# Nanobody design review: a BrnT family toxin

The target is a BrnT family toxin from Gemmatimonadota.

Target sequence: MSRVFVDDDLLTWEAYASGGKFGGAERPKIIFHCLSDAQRRARFVTHESDEADAEELVHEVPEERLKAMLADSRELD

Starting nanobody, numbered sequentially along its chain: QVQLVESGGALVQPGGSLRLSCAASGFTLRDYLTRWYRQAPGKEREWVAGMGPGDGRTSYEDSVKGRFTISRDDARNTVYLQMNSLKPEDTAVYYCNVVGDHEYWGQGTQVTVSS

The predicted pose of the binder on its target:
């Protein structure tokens, strides 16, 4: 599922895990998209954990960790 | 294999309605952000509407609010754009977009609003 948080610039984001369900054996990504400015490109970080761990992490980590991940994120292709 | 196929584009008079469909295969549409974009001739592709993963928070570009509705049929693995009160400025190729491990795009469906 997804988690909503506000970054330090007061933009609202939604984060969720995306795994290899799209036919690839790629490592899980945590996807961020901006709810307060839908024109922004989606962003991602790649996570070492498997998809189940990435989903649990998104729901369990302190909000400060999500903000840090967002700060290190890259635009999704 | 991931595939998105849009359909439902047509020529329609101002004030008319259309429903666009985007049938997805190779993944479960409900788990991901889905969006509709459009591109008019000579313009950049612009976001129109979006639906979040799960129970799906919807959002709309200001010029279509109240006229367009995004929805999803999980049983058919299909996302829709209901377009009402169409105007000539809605004329564009409409694209389905899914945000998974990459951004995926359909080939588009042409909507033309003209008298």
């Amino acid at each position: 599922m997804s988690r909503v948080f506000v970054d330090d610039d007061l933009l609202t984001w939604e984060a969720y895990a995306s795994g290899g369900k799209f036919g690839g054996a790629e490592r899980p990504k945590i996807i961020f998209h901006c709810l307060s400015d839908a024109q922004r490109r989606a962003r991602f970080v790649t996570h070492e954990s498997d998809e189940a761990d990435a989903e649990e992490l998104v729901h369990e980590v302190p909000e400060e960790r999500l903000k840090a991940m967002l700060a290190d994120s890259r635009e999704l292709d | 294999q991931v595939q998105l196929v849009e359909s439902g584009g047509a020529l329609v008079q101002p004030g008319g309605s259309l429903r666009l469909s985007c049938a997805a295969s190779g993944f479960t549409l409900r788990d991901y952000l889905t969006r509709w974009y459009r591109q008019a001739p000579g313009k950049e592709r612009e976001w129109v509407a979006g639906m979040g993963p799960g129970d799906g928070r919807t959002s709309y570009e200001d010029s279509v609010k109240g006229r367009f509705t995004i929805s999803r049929d999980d049983a058919r693995n299909t996302v829709y754009l209901q377009m009402n009160s169409l105007k000539p400025e809605d004329t564009a190729v409409y694209y389905c977009n899914v945000v998974g491990d990459h951004e995926y795009w359909g080939q588009g469906t042409q909507v033309t609003v003209s008298s």

All structures and binding outcomes here are computed predictions, and none is a laboratory measurement.

## The CDR loops around target Y16 and F22

The first mutant combines Y to R at position 32 (CDR1), D to M at position 55 (CDR2), and V to L at position 99 and Y to F at position 104 (both CDR3). By the model, it is far less likely to bind than its parent, the starting design. In the parent, Y32 rests against target S18 and F22, and Y104 also meets F22. V99 makes a backbone hydrogen bond to target Y16 and touches target L76, while D55 has no stable partner. The mutant cannot be placed reliably on the target, so no single substitution can be blamed.

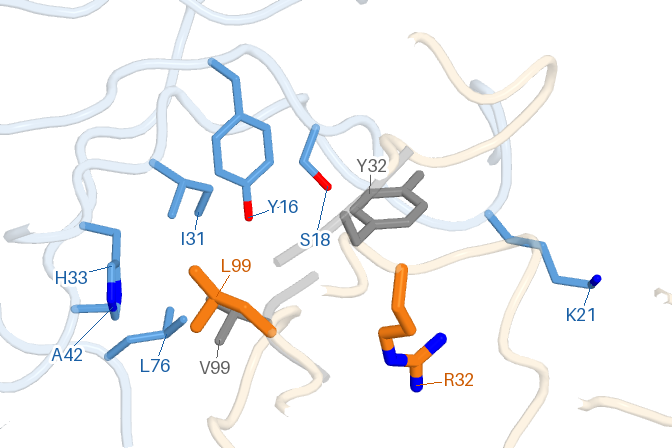
V to L at position 99 and Y to R at position 32, with old side chains in gray, new ones in orange, and target residues including Y16, S18 and L76 in blue. In every panel, a dashed line is a polar contact in that particular model; some don't hold up in repeat predictions, and the text doesn't count them.

Changing D to R at position 101, in CDR3, gives a mutant that is far inferior by the score. The parent's D101 forms backbone hydrogen bonds with target S18 and K29, leans on target F22, and lies near the like charge of target E26. Arginine might seem a natural partner for that glutamate, yet no dependable binding mode emerges. Its length may be hard to fit where the backbone runs so close to the target.

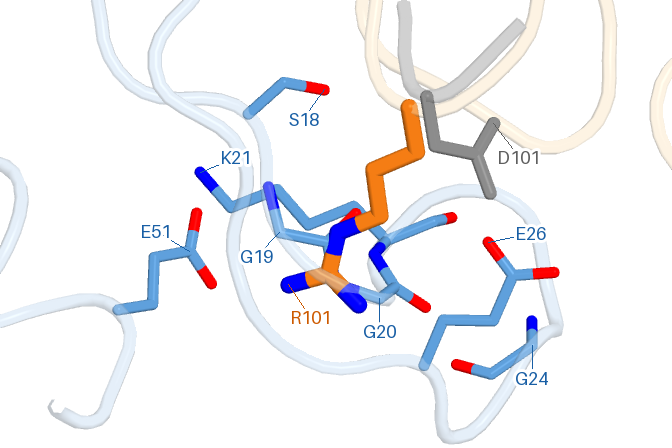
D to R at position 101, overlaid on the parent's pose beside target S18, K21 and E26.

With P to H at position 53, in CDR2, the model finds the nanobody much less likely to bind. P53 nestles against target E14 and Y16, whereas the histidine mutant has no clear placement. Proline is compact and restricts the backbone, so a larger, polar ring could spoil either the fit or the shape of the loop.

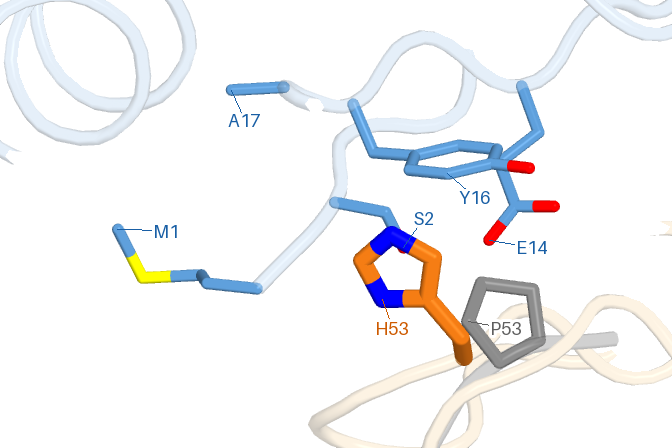
P to H at position 53, near target S2, E14 and Y16.

The next mutant carries F to I at position 27 (CDR1), P to L at position 53, G to I at position 100 (CDR3) and D to L at position 101. It is far inferior by the score. The substitutions remove the F27 ring from target F22, alter the contact residues P53 and D101, and add bulk where G100 skims target S18, F22, I31 and L76. The resulting complex is too uncertain to show which change matters.

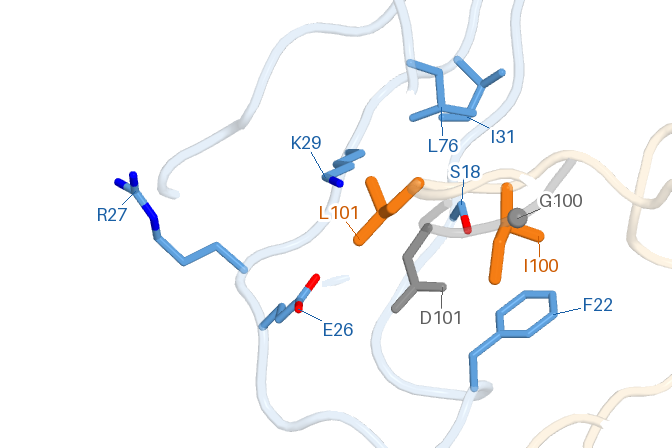
D to L at position 101 and G to I at position 100, superimposed on the parent's pose among target S18, F22, K29 and I31.

D to K at position 101 makes binding far less likely, by the model. Aspartate's backbone bonds to target S18 and K29 give way to an unresolved interface. As with arginine, offering a positive charge to target E26 apparently does not compensate for losing the short acidic side chain.

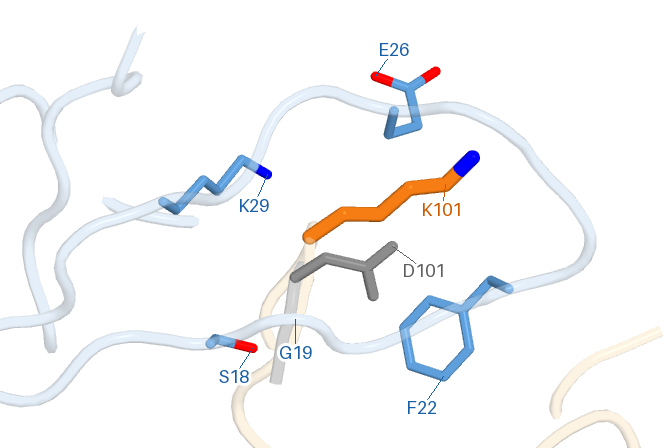
D to K at position 101, with target S18, F22, E26 and K29.

A mutant with D to E at position 31, in CDR1, is about level with the parent by the score. Glutamate preserves the salt bridge to target K21 and also lies against that lysine, while binder H102 gains a contact with target D77. Either acid seems to serve here. The added contacts bring no clear advantage, and D31 stays.

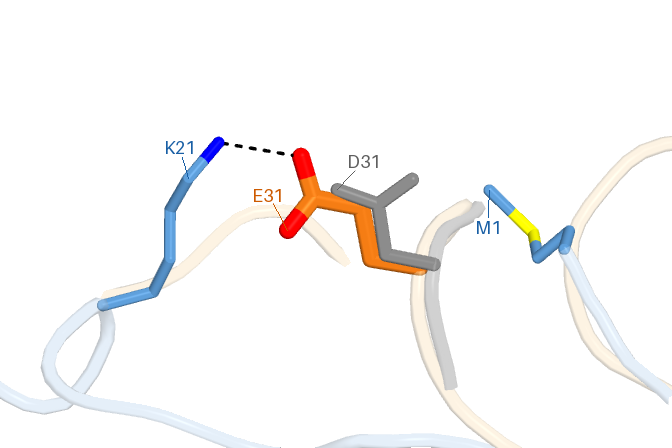
D to E at position 31, alongside target M1 and K21.

On its own, D to L at position 101 is far inferior by the score. Leucine removes the charge near target E26 and could in principle suit target F22, but the model no longer settles on a bound arrangement. Added positive charge therefore cannot explain every loss at this position. Aspartate's small size or polarity may be what the loop needs.

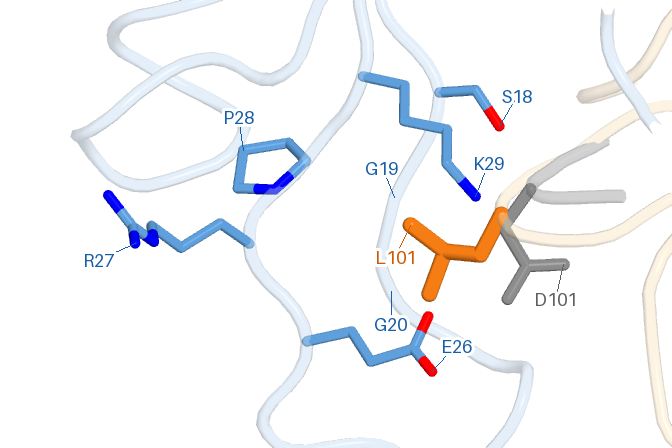
D to L at position 101, near target S18, E26 and K29.

Another mutant joins F to W at position 27, L to P at position 33 (CDR1), G to I at position 52 (CDR2) and D to S at position 101. The model rates it much less likely to bind, and the starting design remains the parent. L33 normally sits against target Y16 and H33 and bonds to Y16 through its backbone, while G52 grazes target E14. Proline lacks a backbone NH and might disturb that bonding, but F27 and D101 change too, and there is no trustworthy structure to separate the effects.

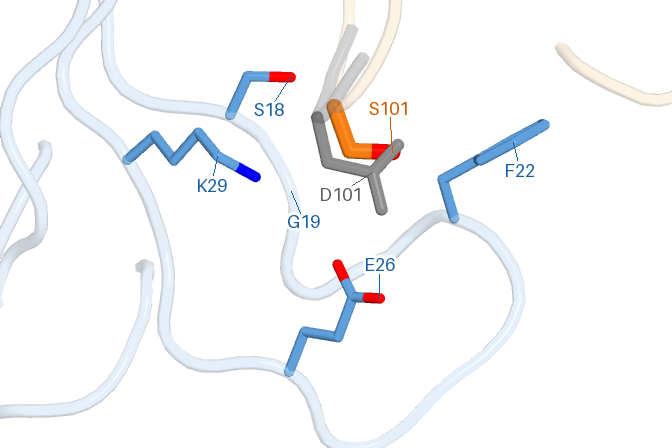
D to S at position 101, with target S18, F22, E26 and K29.

## The interface rim and the contacts at target Y16 and H33

Substituting D to V at position 55 makes the nanobody more likely to bind, by the model, and this mutant becomes the parent. Neither residue holds a steady contact with the target, so the contacts do not explain the gain.

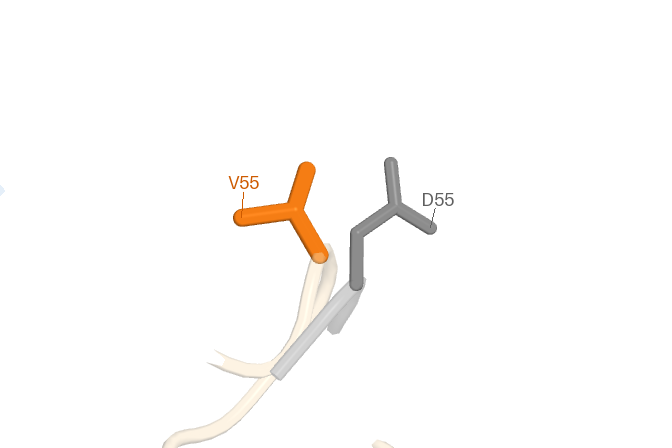
D to V at position 55, with no target residue close enough to draw.

L to V at position 33 is far inferior to this parent by the score. Leucine's contacts with target Y16 and H33 are replaced by an interface the model cannot define. Valine is shorter and branches closer to the backbone, which may fit poorly with the surrounding loops as they stand in this parent.

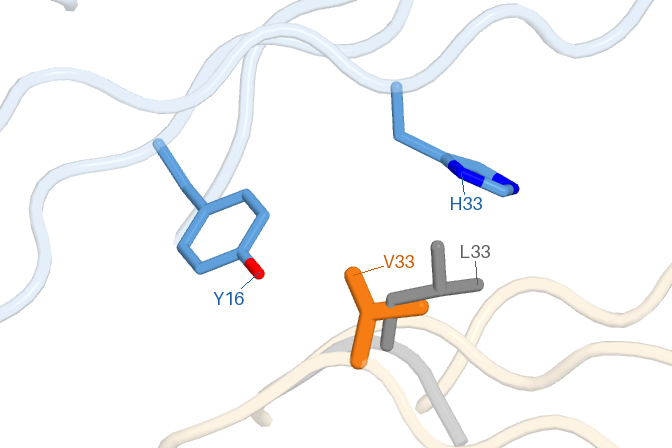
L to V at position 33, beside target Y16 and H33.

Together, D to N at position 31, L to V at position 33, G to M at position 100 and H to S at position 102 (CDR3) leave the nanobody far less likely to bind, by the model. Asparagine lacks the charge for a salt bridge to target K21, methionine adds bulk close to the target, and serine replaces a histidine that only brushes target E26, K29, L76 and D77. No reliable complex is predicted. Since V33 alone is already costly in this parent, the result says little about the other substitutions.

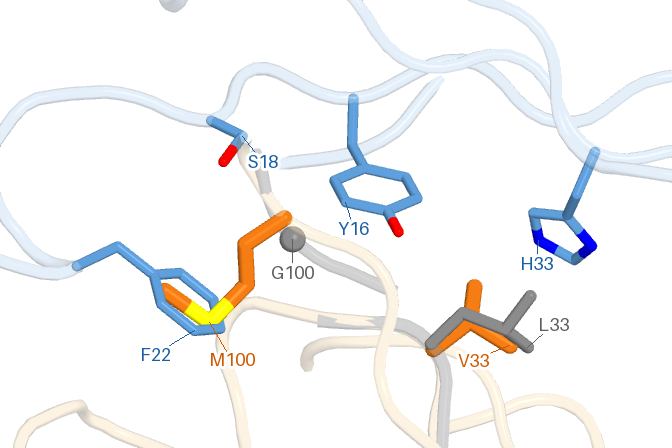
L to V at position 33 and G to M at position 100, overlaid on the parent's pose with target Y16, S18, F22 and H33.

G to S at position 26, in CDR1, leaves the score essentially unchanged. Both residues make only glancing contact with target K21, as might be expected of a tolerant position at the rim. The substitution is not carried forward.

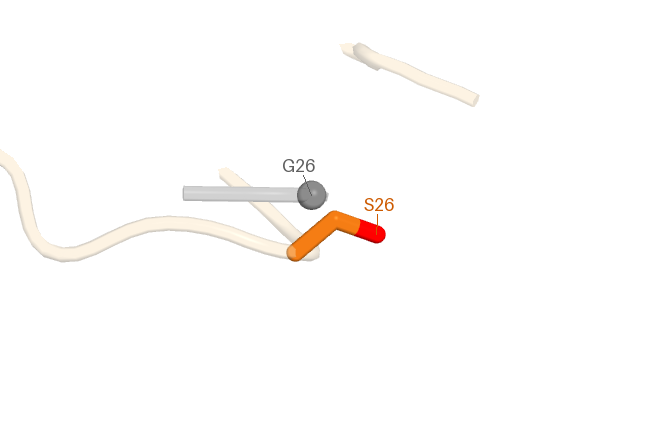
G to S at position 26, with no target residue within drawing range.

## CDR3 and the target loop from G20 to F22

The mutant with Y to V at position 104 is superior by the score and becomes the parent, carrying both V55 and V104. Valine still meets target F22, so that contact does not require an aromatic ring. Meanwhile binder D101 gives up its packing against F22, settles against target K21, and gains hydrogen bonds to the backbone of both residues. The smaller side chain at position 104 may let CDR3 sit more favorably along this loop.

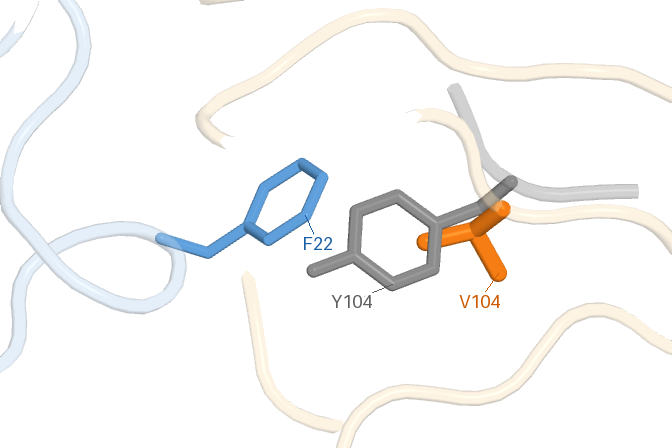
Y to V at position 104, next to target F22.

In this background, D to R at position 101 is much less likely to bind, by the model. The parent's D101 now lies against target G20 and K21 and bonds to the backbone of K21 and F22, while retaining its own backbone bonds to target S18 and K29. The arginine mutant has no convincing placement. A carboxylate can accept hydrogen bonds from backbone NH groups, which arginine's side chain cannot do, and this may contribute to the loss.

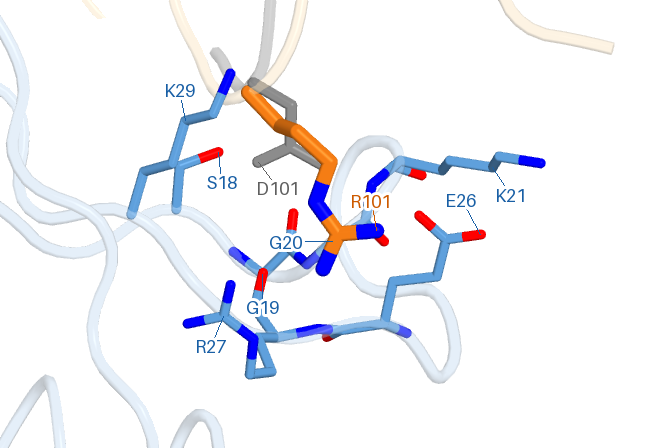
D to R at position 101, superimposed on the parent's pose near target G20, K21 and E26.

D to K at position 101, made in the same parent, is far inferior by the score. Aspartate's network with target S18, K21, F22 and K29 again gives way to an uncertain complex. Both parents reject both basic residues, suggesting that local fit matters more than the nearby charge of target E26.

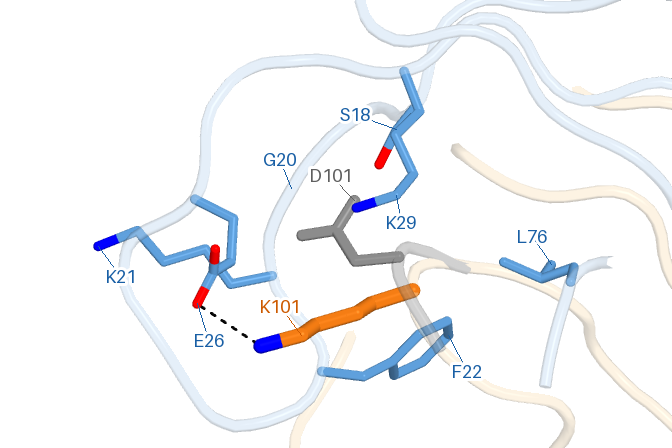
D to K at position 101, among target S18, K21, F22 and E26.

## CDR1 and CDR2 around target E14 and H33

The next mutant combines G to Y at position 26, L to V at position 33, G to S at position 52 and V to D at position 55. By the model it is more likely to bind, and all four substitutions pass into the new parent. Where glycine only grazed target E14, S52 forms a hydrogen bond, a natural pairing of hydroxyl and carboxylate. V33 keeps leucine's contacts with target Y16 and H33, including the backbone bond, and also reaches E14. The restored D55 now rests on target M1, and Y26 lightly touches target K21, where neither predecessor in the parent has a stable contact.

Elsewhere, binder P53 trades target E14 for S2. Binder D101 regains its packing on target F22 but loses its contact with G20 and its bond to the K21 backbone. No substitution can take the credit alone. V33 was very costly by itself and D55 undoes an earlier gain, so their effects appear to depend on the rest of the sequence.

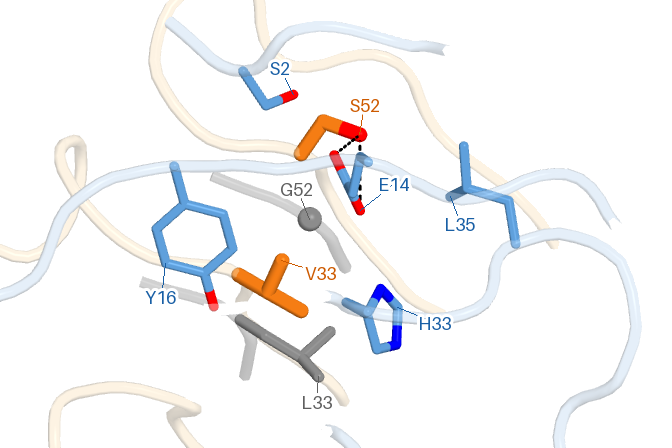
L to V at position 33 and G to S at position 52, with target E14, Y16 and H33.

With R to A at position 35, at the end of CDR1, the mutant is inferior by the score. Binder R35 makes only marginal contact with target H33, and alanine has no steady partner. So small a change in contacts hardly explains the loss, although arginine might also support neighboring binder residues.

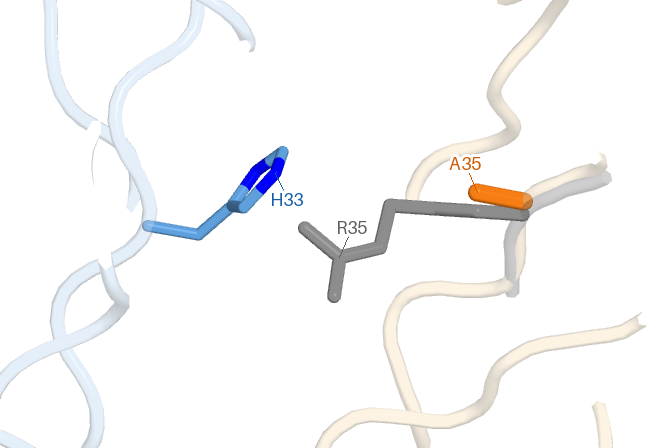
R to A at position 35, near target H33.

R to E at position 57, in CDR2, makes binding far less likely, by the model. The parent's R57 hydrogen-bonds to target S2 and forms a salt bridge with target E14, while the mutant cannot be positioned with confidence. Glutamate would face E14 with a like charge, plausibly turning attraction into repulsion.

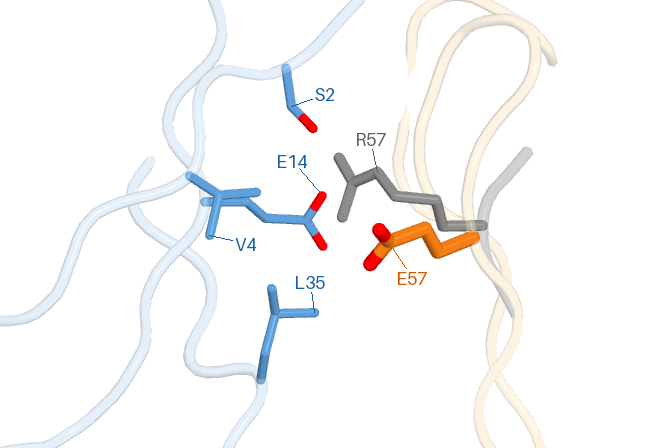
R to E at position 57, overlaid on the parent's pose with target S2, V4, E14 and L35.

## The whole interface

The best design differs from the start by G to Y at position 26, L to V at position 33, G to S at position 52 and Y to V at position 104. It is far superior to the starting nanobody by the score, and its interface is predicted with moderate confidence.

Final nanobody: QVQLVESGGALVQPGGSLRLSCAASYFTLRDYVTRWYRQAPGKEREWVAGMSPGDGRTSYEDSVKGRFTISRDDARNTVYLQMNSLKPEDTAVYYCNVVGDHEVWGQGTQVTVSS

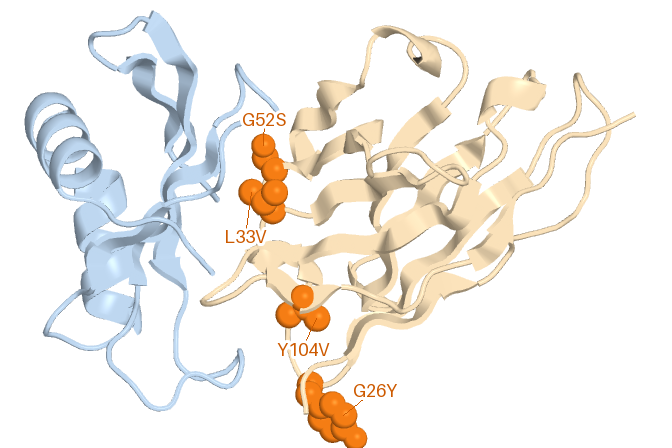
The final complex, with the target in pale blue, the binder in pale orange, and side chains that differ from the start as orange spheres.

The predictions favor a binder that surrounds target F22 with aromatic and nonpolar groups, here from V2, F27, Y32, H102 and V104, with valine preferred over tyrosine at position 104. Backbone hydrogen bonds run from binder V33 and V99 to target Y16, from D101 to target S18 and K29, and from E103 to target D77, while framework W47 rests on target A38. Facing target E14, the favored design presents a positive R57 and a small hydrogen-bonding S52, with compact P53 nearby against target S2 and Y16. Position 33 takes an aliphatic side chain, but valine is favored only in the design that also carries Y26, S52, D55 and V104.

The model argues most consistently for keeping aspartate at position 101, despite its proximity to target E26 in the starting design. It also disfavors histidine at position 53, alanine at position 35 and an acid at position 57. Bulky residues at position 100 appear only alongside substitutions that are damaging alone, so glycine there is a cautious choice rather than a demonstrated need. Positions 26 and 31 tolerate modest changes with little predicted effect on binding.